Researcher: Which surface does the binder cover? The target is an NHL repeat-containing protein from Rotaria, possibly just one domain of it.

Target: MKWEEGAKQGIVVAGGQGEGNSLTQLNDPEGVVVDQLGTVYVADLGNHRIMRWPKGATQGSVIVGKNGYGAQSNQLACPIGLSFDRHGNLYVVDYGNNRVQKFNIE

Starting minibinder: DEVELDVDESNPEAVLKEARKILGLPPDVDEEDVARILLTAGRAIDRAMKRKPGLPVRGYSREETIRRYKMLAQLMHALGLISDEEFEEMIQ

Here is the predicted structure of the unmutated complex.
């Protein structure tokens, strides 16, 4: 199922167990991208983290923001957007910190 | 309305350099990627300001946040990344 078909459908594929901060949950998610392998990346705004769901996964993993809300390099504040570059680096619009952060996730 | 930019808007290299500075991007990000990131960031911020006006922004006043956002929109427009219509909607 392609993300372009609708935000609610993408959220059901990722997070599927309702609102919260577990590995199966999201809180007020924003920004979604899907890579060439079908992996879904979500800016989990309310939990201040970026989640990843490989295609077919029933549980996501936290790839950015494991150390909670804040301004340190391993933290996010209200992430609202995501983008990949042509080299596979992930850029996060870290709105609450007035910055865009670059992450090498390969 | 538009804000004053200290950059030659007719020079794409100067515009991209200013975008990199405002976004806080490291120097090793390719210029083509800077444009893509600018477009993504500008649209995401526009949506957040319109839909979620209460989201906290650390270290900036509301006026500074609006000014920074308008600078990004003007850079996007100068690079041709958004139409005149989208630009006008963003800076209203």
């Amino acid at each position: 199922m392609k993300w372009e078909e609708g935000a609610k459908q993408g959220i059901v594929v990722a997070g599927g167990q309702g609102e919260g901060n577990s590995l199966t949950q999201l809180n007020d998610p924003e920004g979604v991208v899907v890579d060439q392998l079908g992996t879904v990346y979500v800016a989990d705004l309310g939990n201040h983290r970026i989640m990843r769901w490989p295609k077919g996964a029933t549980q996501g993993s936290v790839i950015v923001g494991k150390n909670g809300y804040g301004a340190q390099s391993n933290q996010l504040a209200c992430p609202i957007g995501l983008s990949f570059d042509r080299h596979g680096n992930l850029y996060v619009v870290d709105y609450g910190n007035n910055r865009v952060q670059k992450f090498n996730i390969e | 309305d538009e804000v004053e930019l200290d950059v030659d808007e007719s020079n794409p290299e100067a515009v991209l350099k200013e975008a990199r500075k405002i976004l806080g991007l490291p120097p090793d990000v390719d210029e083509e990627d800077v444009a893509r990131i600018l477009l993504t960031a500008g649209r995401a911020i526009d949506r957040a300001m319109k839909r979620k006006p209460g989201l906290p922004v650390r270290g900036y006043s509301r006026e500074e946040t609006i000014r920074r956002y308008k600078m990004l929109a003007q850079l996007m427009h100068a690079l041709g990344l958004i139409s005149d219509e989208e630009f006008e909607e963003m800076i209203q």

Modeller: It covers strands bearing the target's Ile80, Tyr91, Val93 and Val100, with Tyr95 nearby and charged residues around them. Every structure and binding effect here is computed, not measured.

Researcher: Take E32T. The binder's Glu32, in its second helix, forms a salt bridge with target Arg86.

Modeller: The swap is predicted to be tolerated. Threonine makes no lasting target contact, so the bridge seems dispensable.

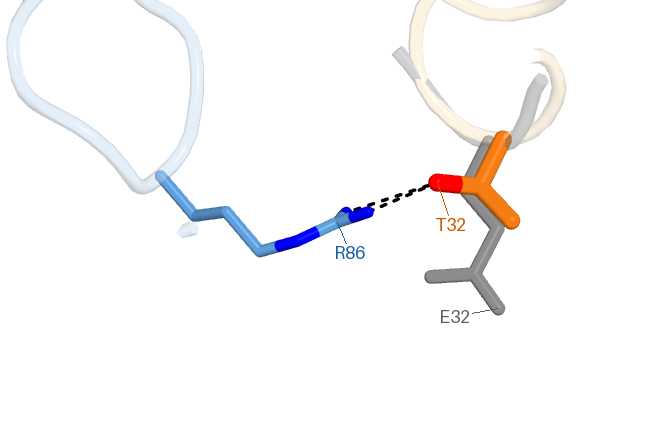
E32T beside target Arg86, with the old side chain gray, the new one orange and target residues blue. Only one of the repeated predictions is pictured each time, with dashes for its possible hydrogen bonds; only those that persist from model to model count as bonds in the text.

Researcher: And E32W/V57I? This also changes the binder's loop residue Val57, which rests on target Tyr95.

Modeller: It ranks level with the parent. Tryptophan only grazes target Arg86, while isoleucine preserves the hydrophobic contact with Tyr95.

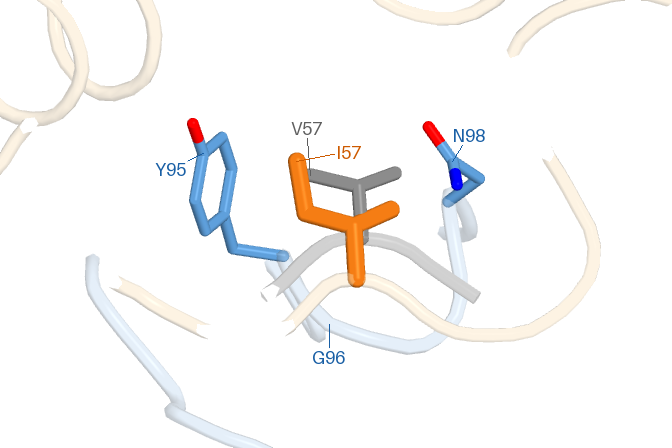
V57I with target Tyr95, Gly96 and Asn98.

Researcher: What about A41I? Ala41, in the binder's second helix, just brushes target Val93 and Val100.

Modeller: That mutant is predicted to bind far worse. Isoleucine reaches both valines, but binder residues 44, 45 and 48 lose contacts with target Ile80 or Tyr95. The extra bulk probably props the helix away.

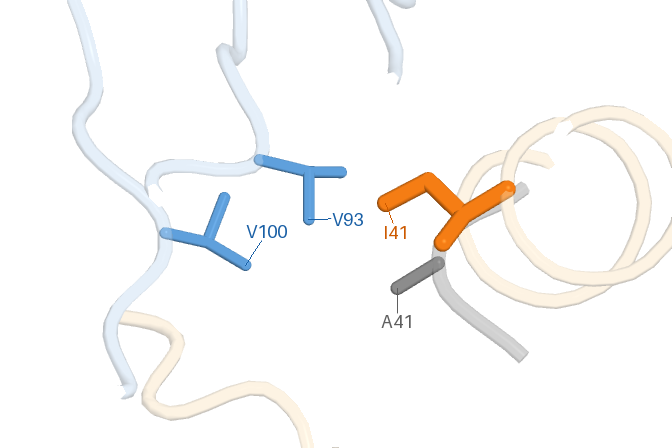
A41I with target Val93 and Val100.

Researcher: L25F/E32I replaces Glu32 along with the binder's Leu25, a loop residue lying against target Tyr91 and Val100.

Modeller: The ranking is essentially unchanged. Phenylalanine keeps only Val100, and both Ile32 and binder Asp30 are left without a bridge to target Arg86. New backbone hydrogen bonds to target Arg99 and Val100 may compensate.

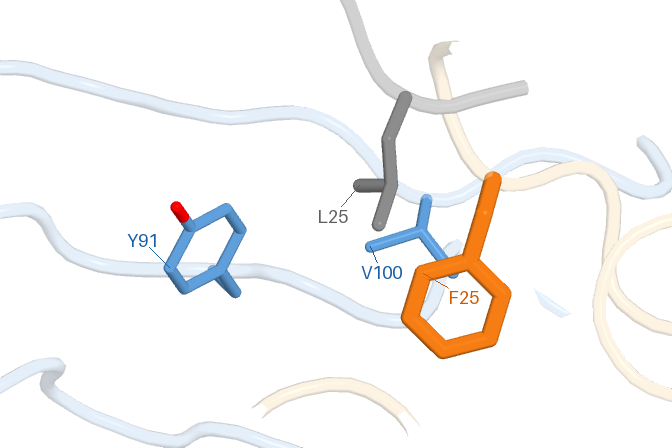
L25F with target Tyr91 and Val100.

Researcher: How does D30N/K52E fare? In the binder's loops, Asp30 pairs with target Arg86, while Lys52 pairs with target Asp28 and touches Leu45.

Modeller: It ranks worse. Both salt bridges disappear, as does binder Leu23's backbone bond to target Val100. The previous mutant lost Asp30's bridge at no net cost, so I suspect the charge reversal near target Asp28, though neither swap is isolated.

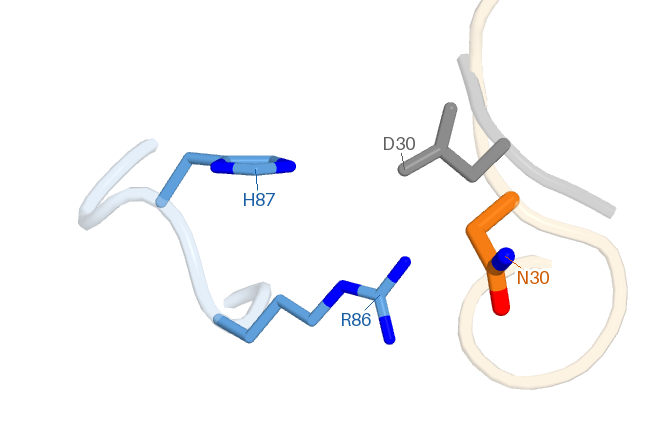
D30N with target Arg86 and His87.

Researcher: And L55K? The binder's loop residue Leu55 sits against target Leu45, Cys78 and Tyr95.

Modeller: This is predicted to be highly damaging. Lysine leaves that patch, barely reaching target Asp28, and the binder shifts position. A charged tip likely suits this hydrophobic surface poorly.

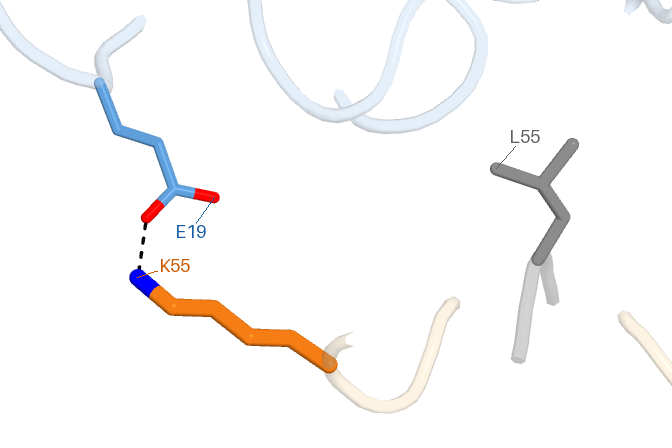
L55K with target Glu19, the old binder overlaid on the new pose.

Researcher: I37S/A41V changes the binder's Ala41 and its helix neighbor Ile37, which contacts target Tyr91.

Modeller: It ranks far worse, and no reliable bound arrangement emerges. Serine could forfeit hydrophobic packing and valine could crowd the interface, but their effects can't be separated.

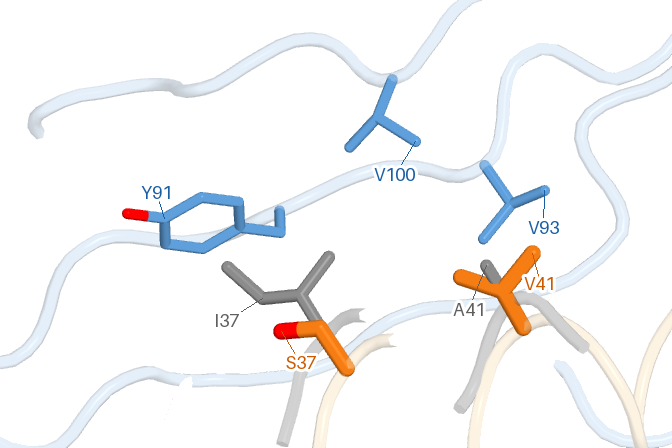
A41V and I37S with target Tyr91, Val93 and Val100.

Researcher: L23T/A41L pairs another Ala41 swap with one in the binder's first helix, where Leu23 meets target Val100 through packing and a backbone hydrogen bond.

Modeller: The pair is computed to be unfavorable. Threonine hardly touches the target. Leucine reaches target Val93 and Val100, while binder Ala48 loses target Tyr95. Crowding at 41 fits again, although the weakened contact at 23 may contribute.

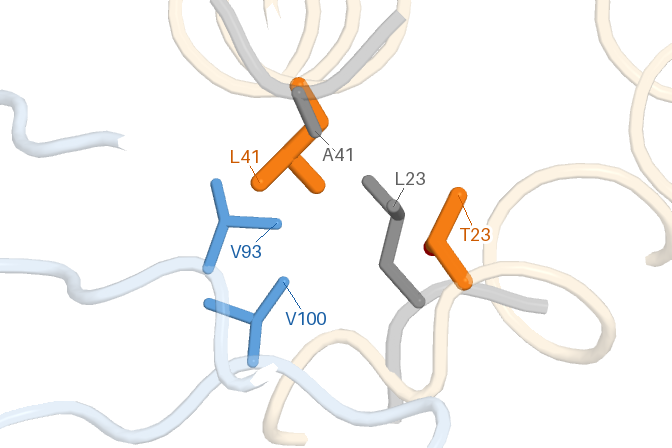
L23T and A41L with target Val93 and Val100.

Researcher: What does I37D/V57D do? These binder residues rest on target Tyr91 and Tyr95, respectively.

Modeller: Predicted binding is far worse, with no dependable pose. Burying carboxylates against aromatic rings is probably costly, though either swap could be responsible.

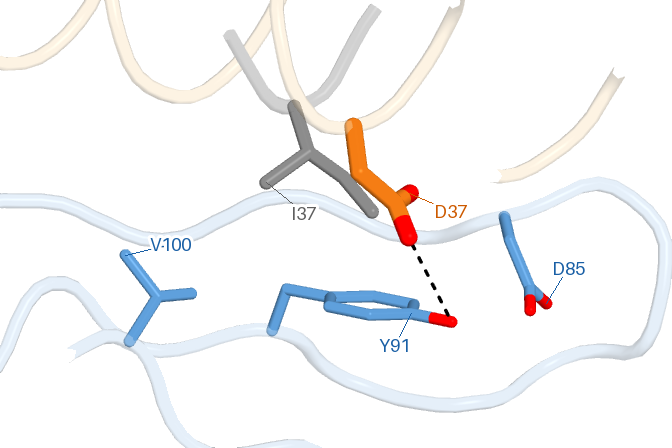
I37D with target Asp85, Tyr91 and Val100.

Researcher: Consider R36K/R68F. The binder's Arg36, in the second helix, lies near the like-charged target Arg86, and Arg68, in the third, skims target Asn98.

Modeller: Together they are predicted to be tolerated. Lysine barely meets target Phe84, and phenylalanine settles against Asn98. Contacts gained and lost elsewhere may cancel out.

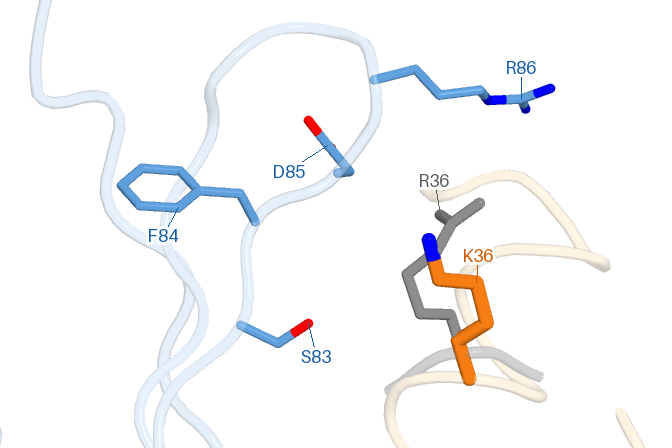
R36K with target Ser83, Phe84, Asp85 and Arg86.

Researcher: And R36Y/L55E, at the binder's arginine near target Arg86 and its leucine on the Leu45, Cys78 and Tyr95 patch?

Modeller: This mutant ranks far worse and finds no convincing placement. Given L55K, charge at 55 is a plausible cause, but the tyrosine may share the blame.

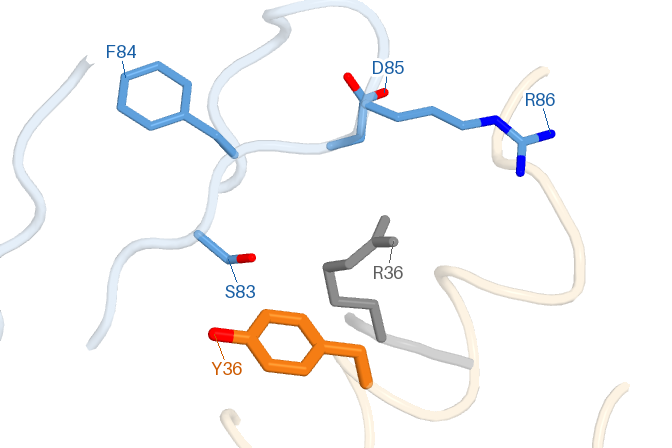
R36Y with target Ser83, Phe84, Asp85 and Arg86.

Researcher: What about R58G? The binder's loop residue Arg58 lies against target Gly96 and hydrogen-bonds to it, Asn97 and Asn98.

Modeller: It is predicted to bind worse. Only the backbone bond to Gly96 survives. Losing the side chain removes contacts and probably loosens the loop.

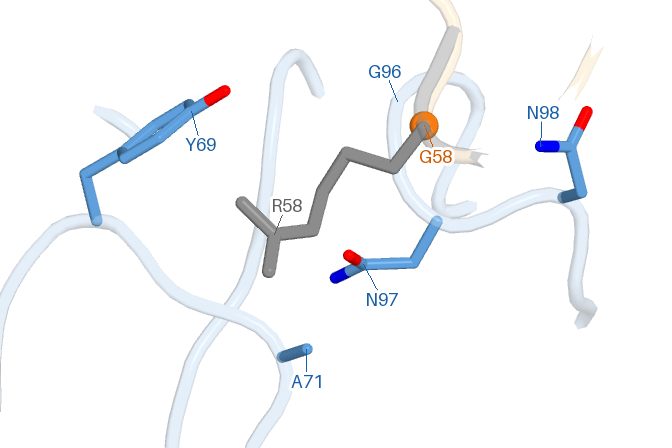
R58G with target Tyr69, Ala71, Gly96, Asn97 and Asn98.

Researcher: How about L55I, at the binder's contact with target Leu45, Cys78 and Tyr95?

Modeller: It ranks about the same as the parent. Isoleucine gives up Leu45 but holds the other two, suggesting that hydrophobic character matters more here than exact shape.

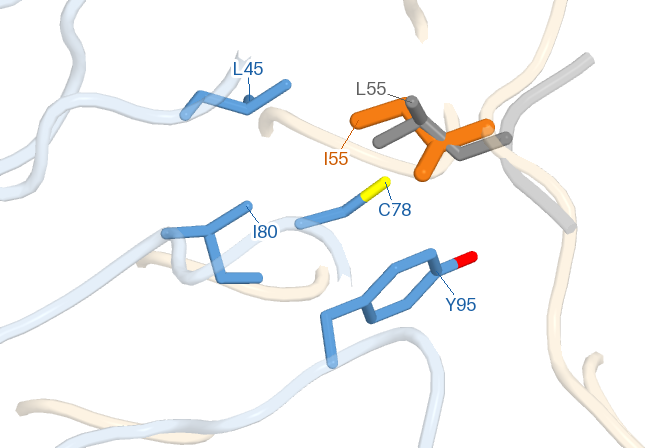
L55I with target Leu45, Cys78, Ile80 and Tyr95.

Researcher: And Y60L? The binder's loop residue Tyr60 leans on target Asn98.

Modeller: The swap is predicted to be advantageous, so this mutant becomes the parent. Leucine keeps the Asn98 contact, and binder Val57 gains one. However, Val57 does that in unimproved mutants too, and other contacts are lost, so the contacts don't explain the gain.

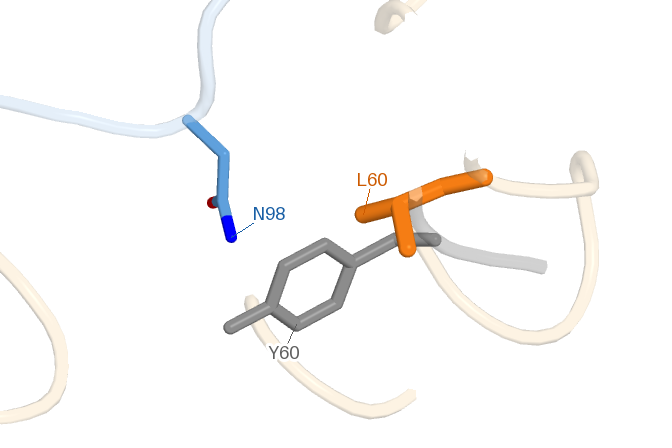
Y60L with target Asn98.

Researcher: On that parent, what does L23V/A48I do? Binder Leu23 holds target Val100, and Ala48, in the second helix, touches target Ile80.

Modeller: It ranks better and is carried forward with Y60L. Valine keeps both the packing and the backbone bond to Val100, which binder Gly24 and Pro26 now engage too. Isoleucine spans target Glu30, Ile80 and Tyr95, plausibly filling spare room. Neither swap can be credited alone.

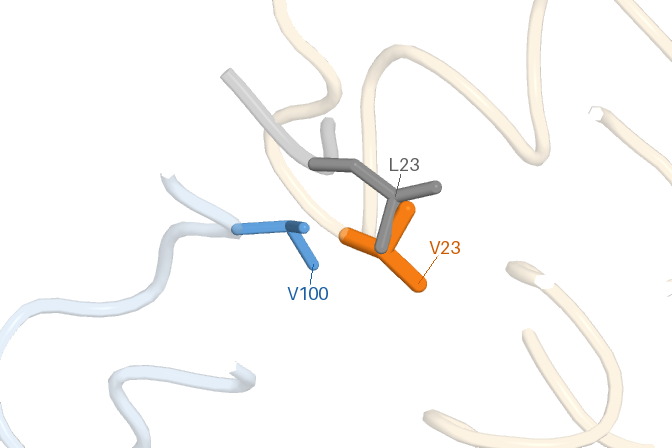
L23V with target Val100.

Researcher: And V29K/R68A? The binder's loop residue Val29 contacts target Tyr91, while Arg68 only brushes target Asn98.

Modeller: That combination is computed to be strongly unfavorable. Neither new residue keeps a stable target contact, and binder Pro26 and Arg36 lose target Val100 and Ser83, respectively. Losing valine's hydrophobic packing seems the likelier cause, since Arg68 was replaceable earlier, but that is an inference.

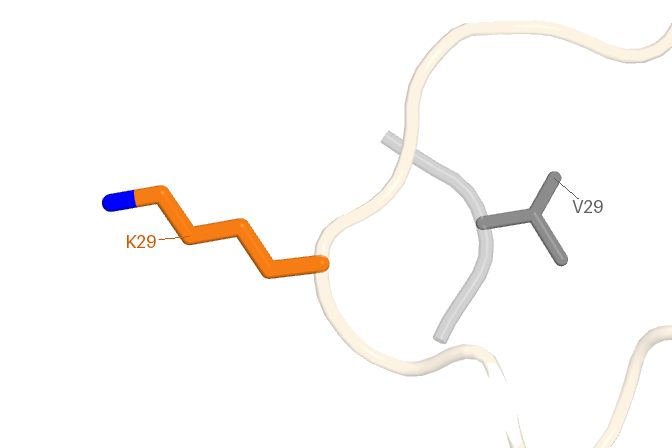
V29K, with the old binder overlaid on the new pose and no target residue close enough to draw.

Researcher: Which design comes out best overall?

Modeller: L23V/A48I/Y60L, which ranks far better than the start and has a confidently predicted interface.

Its sequence: DEVELDVDESNPEAVLKEARKIVGLPPDVDEEDVARILLTAGRAIDRIMKRKPGLPVRGLSREETIRRYKMLAQLMHALGLISDEEFEEMIQ

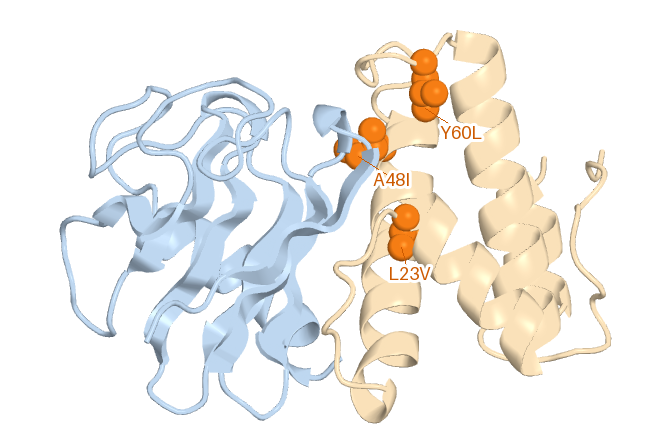
The final complex, with the target pale blue, the binder pale orange and the changed side chains as orange spheres.

Researcher: So what does this target want from a binder?

Modeller: The predictions favor hydrophobic side chains along its strands and around Tyr95. That means binder positions 29 and 37 against target Tyr91, 23 and 25 against Val100, isoleucine at 48 across Ile80 and Tyr95, and leucine or isoleucine at 55 against Cys78 and Tyr95. Valine or isoleucine suits 57, and leucine is preferred to tyrosine at 60.

Around that core, they favor backbone hydrogen bonds to target Val100 and Gly96, arginine at binder position 58 beside target Asn97, and probably lysine at 52 opposite target Asp28. Salt bridges to target Arg86 appear optional.

They argue against anything larger than alanine at binder position 41 and against charge at 55. Charged or polar replacements at 23, 29, 37 and 57 also look risky, though that evidence comes only from paired swaps.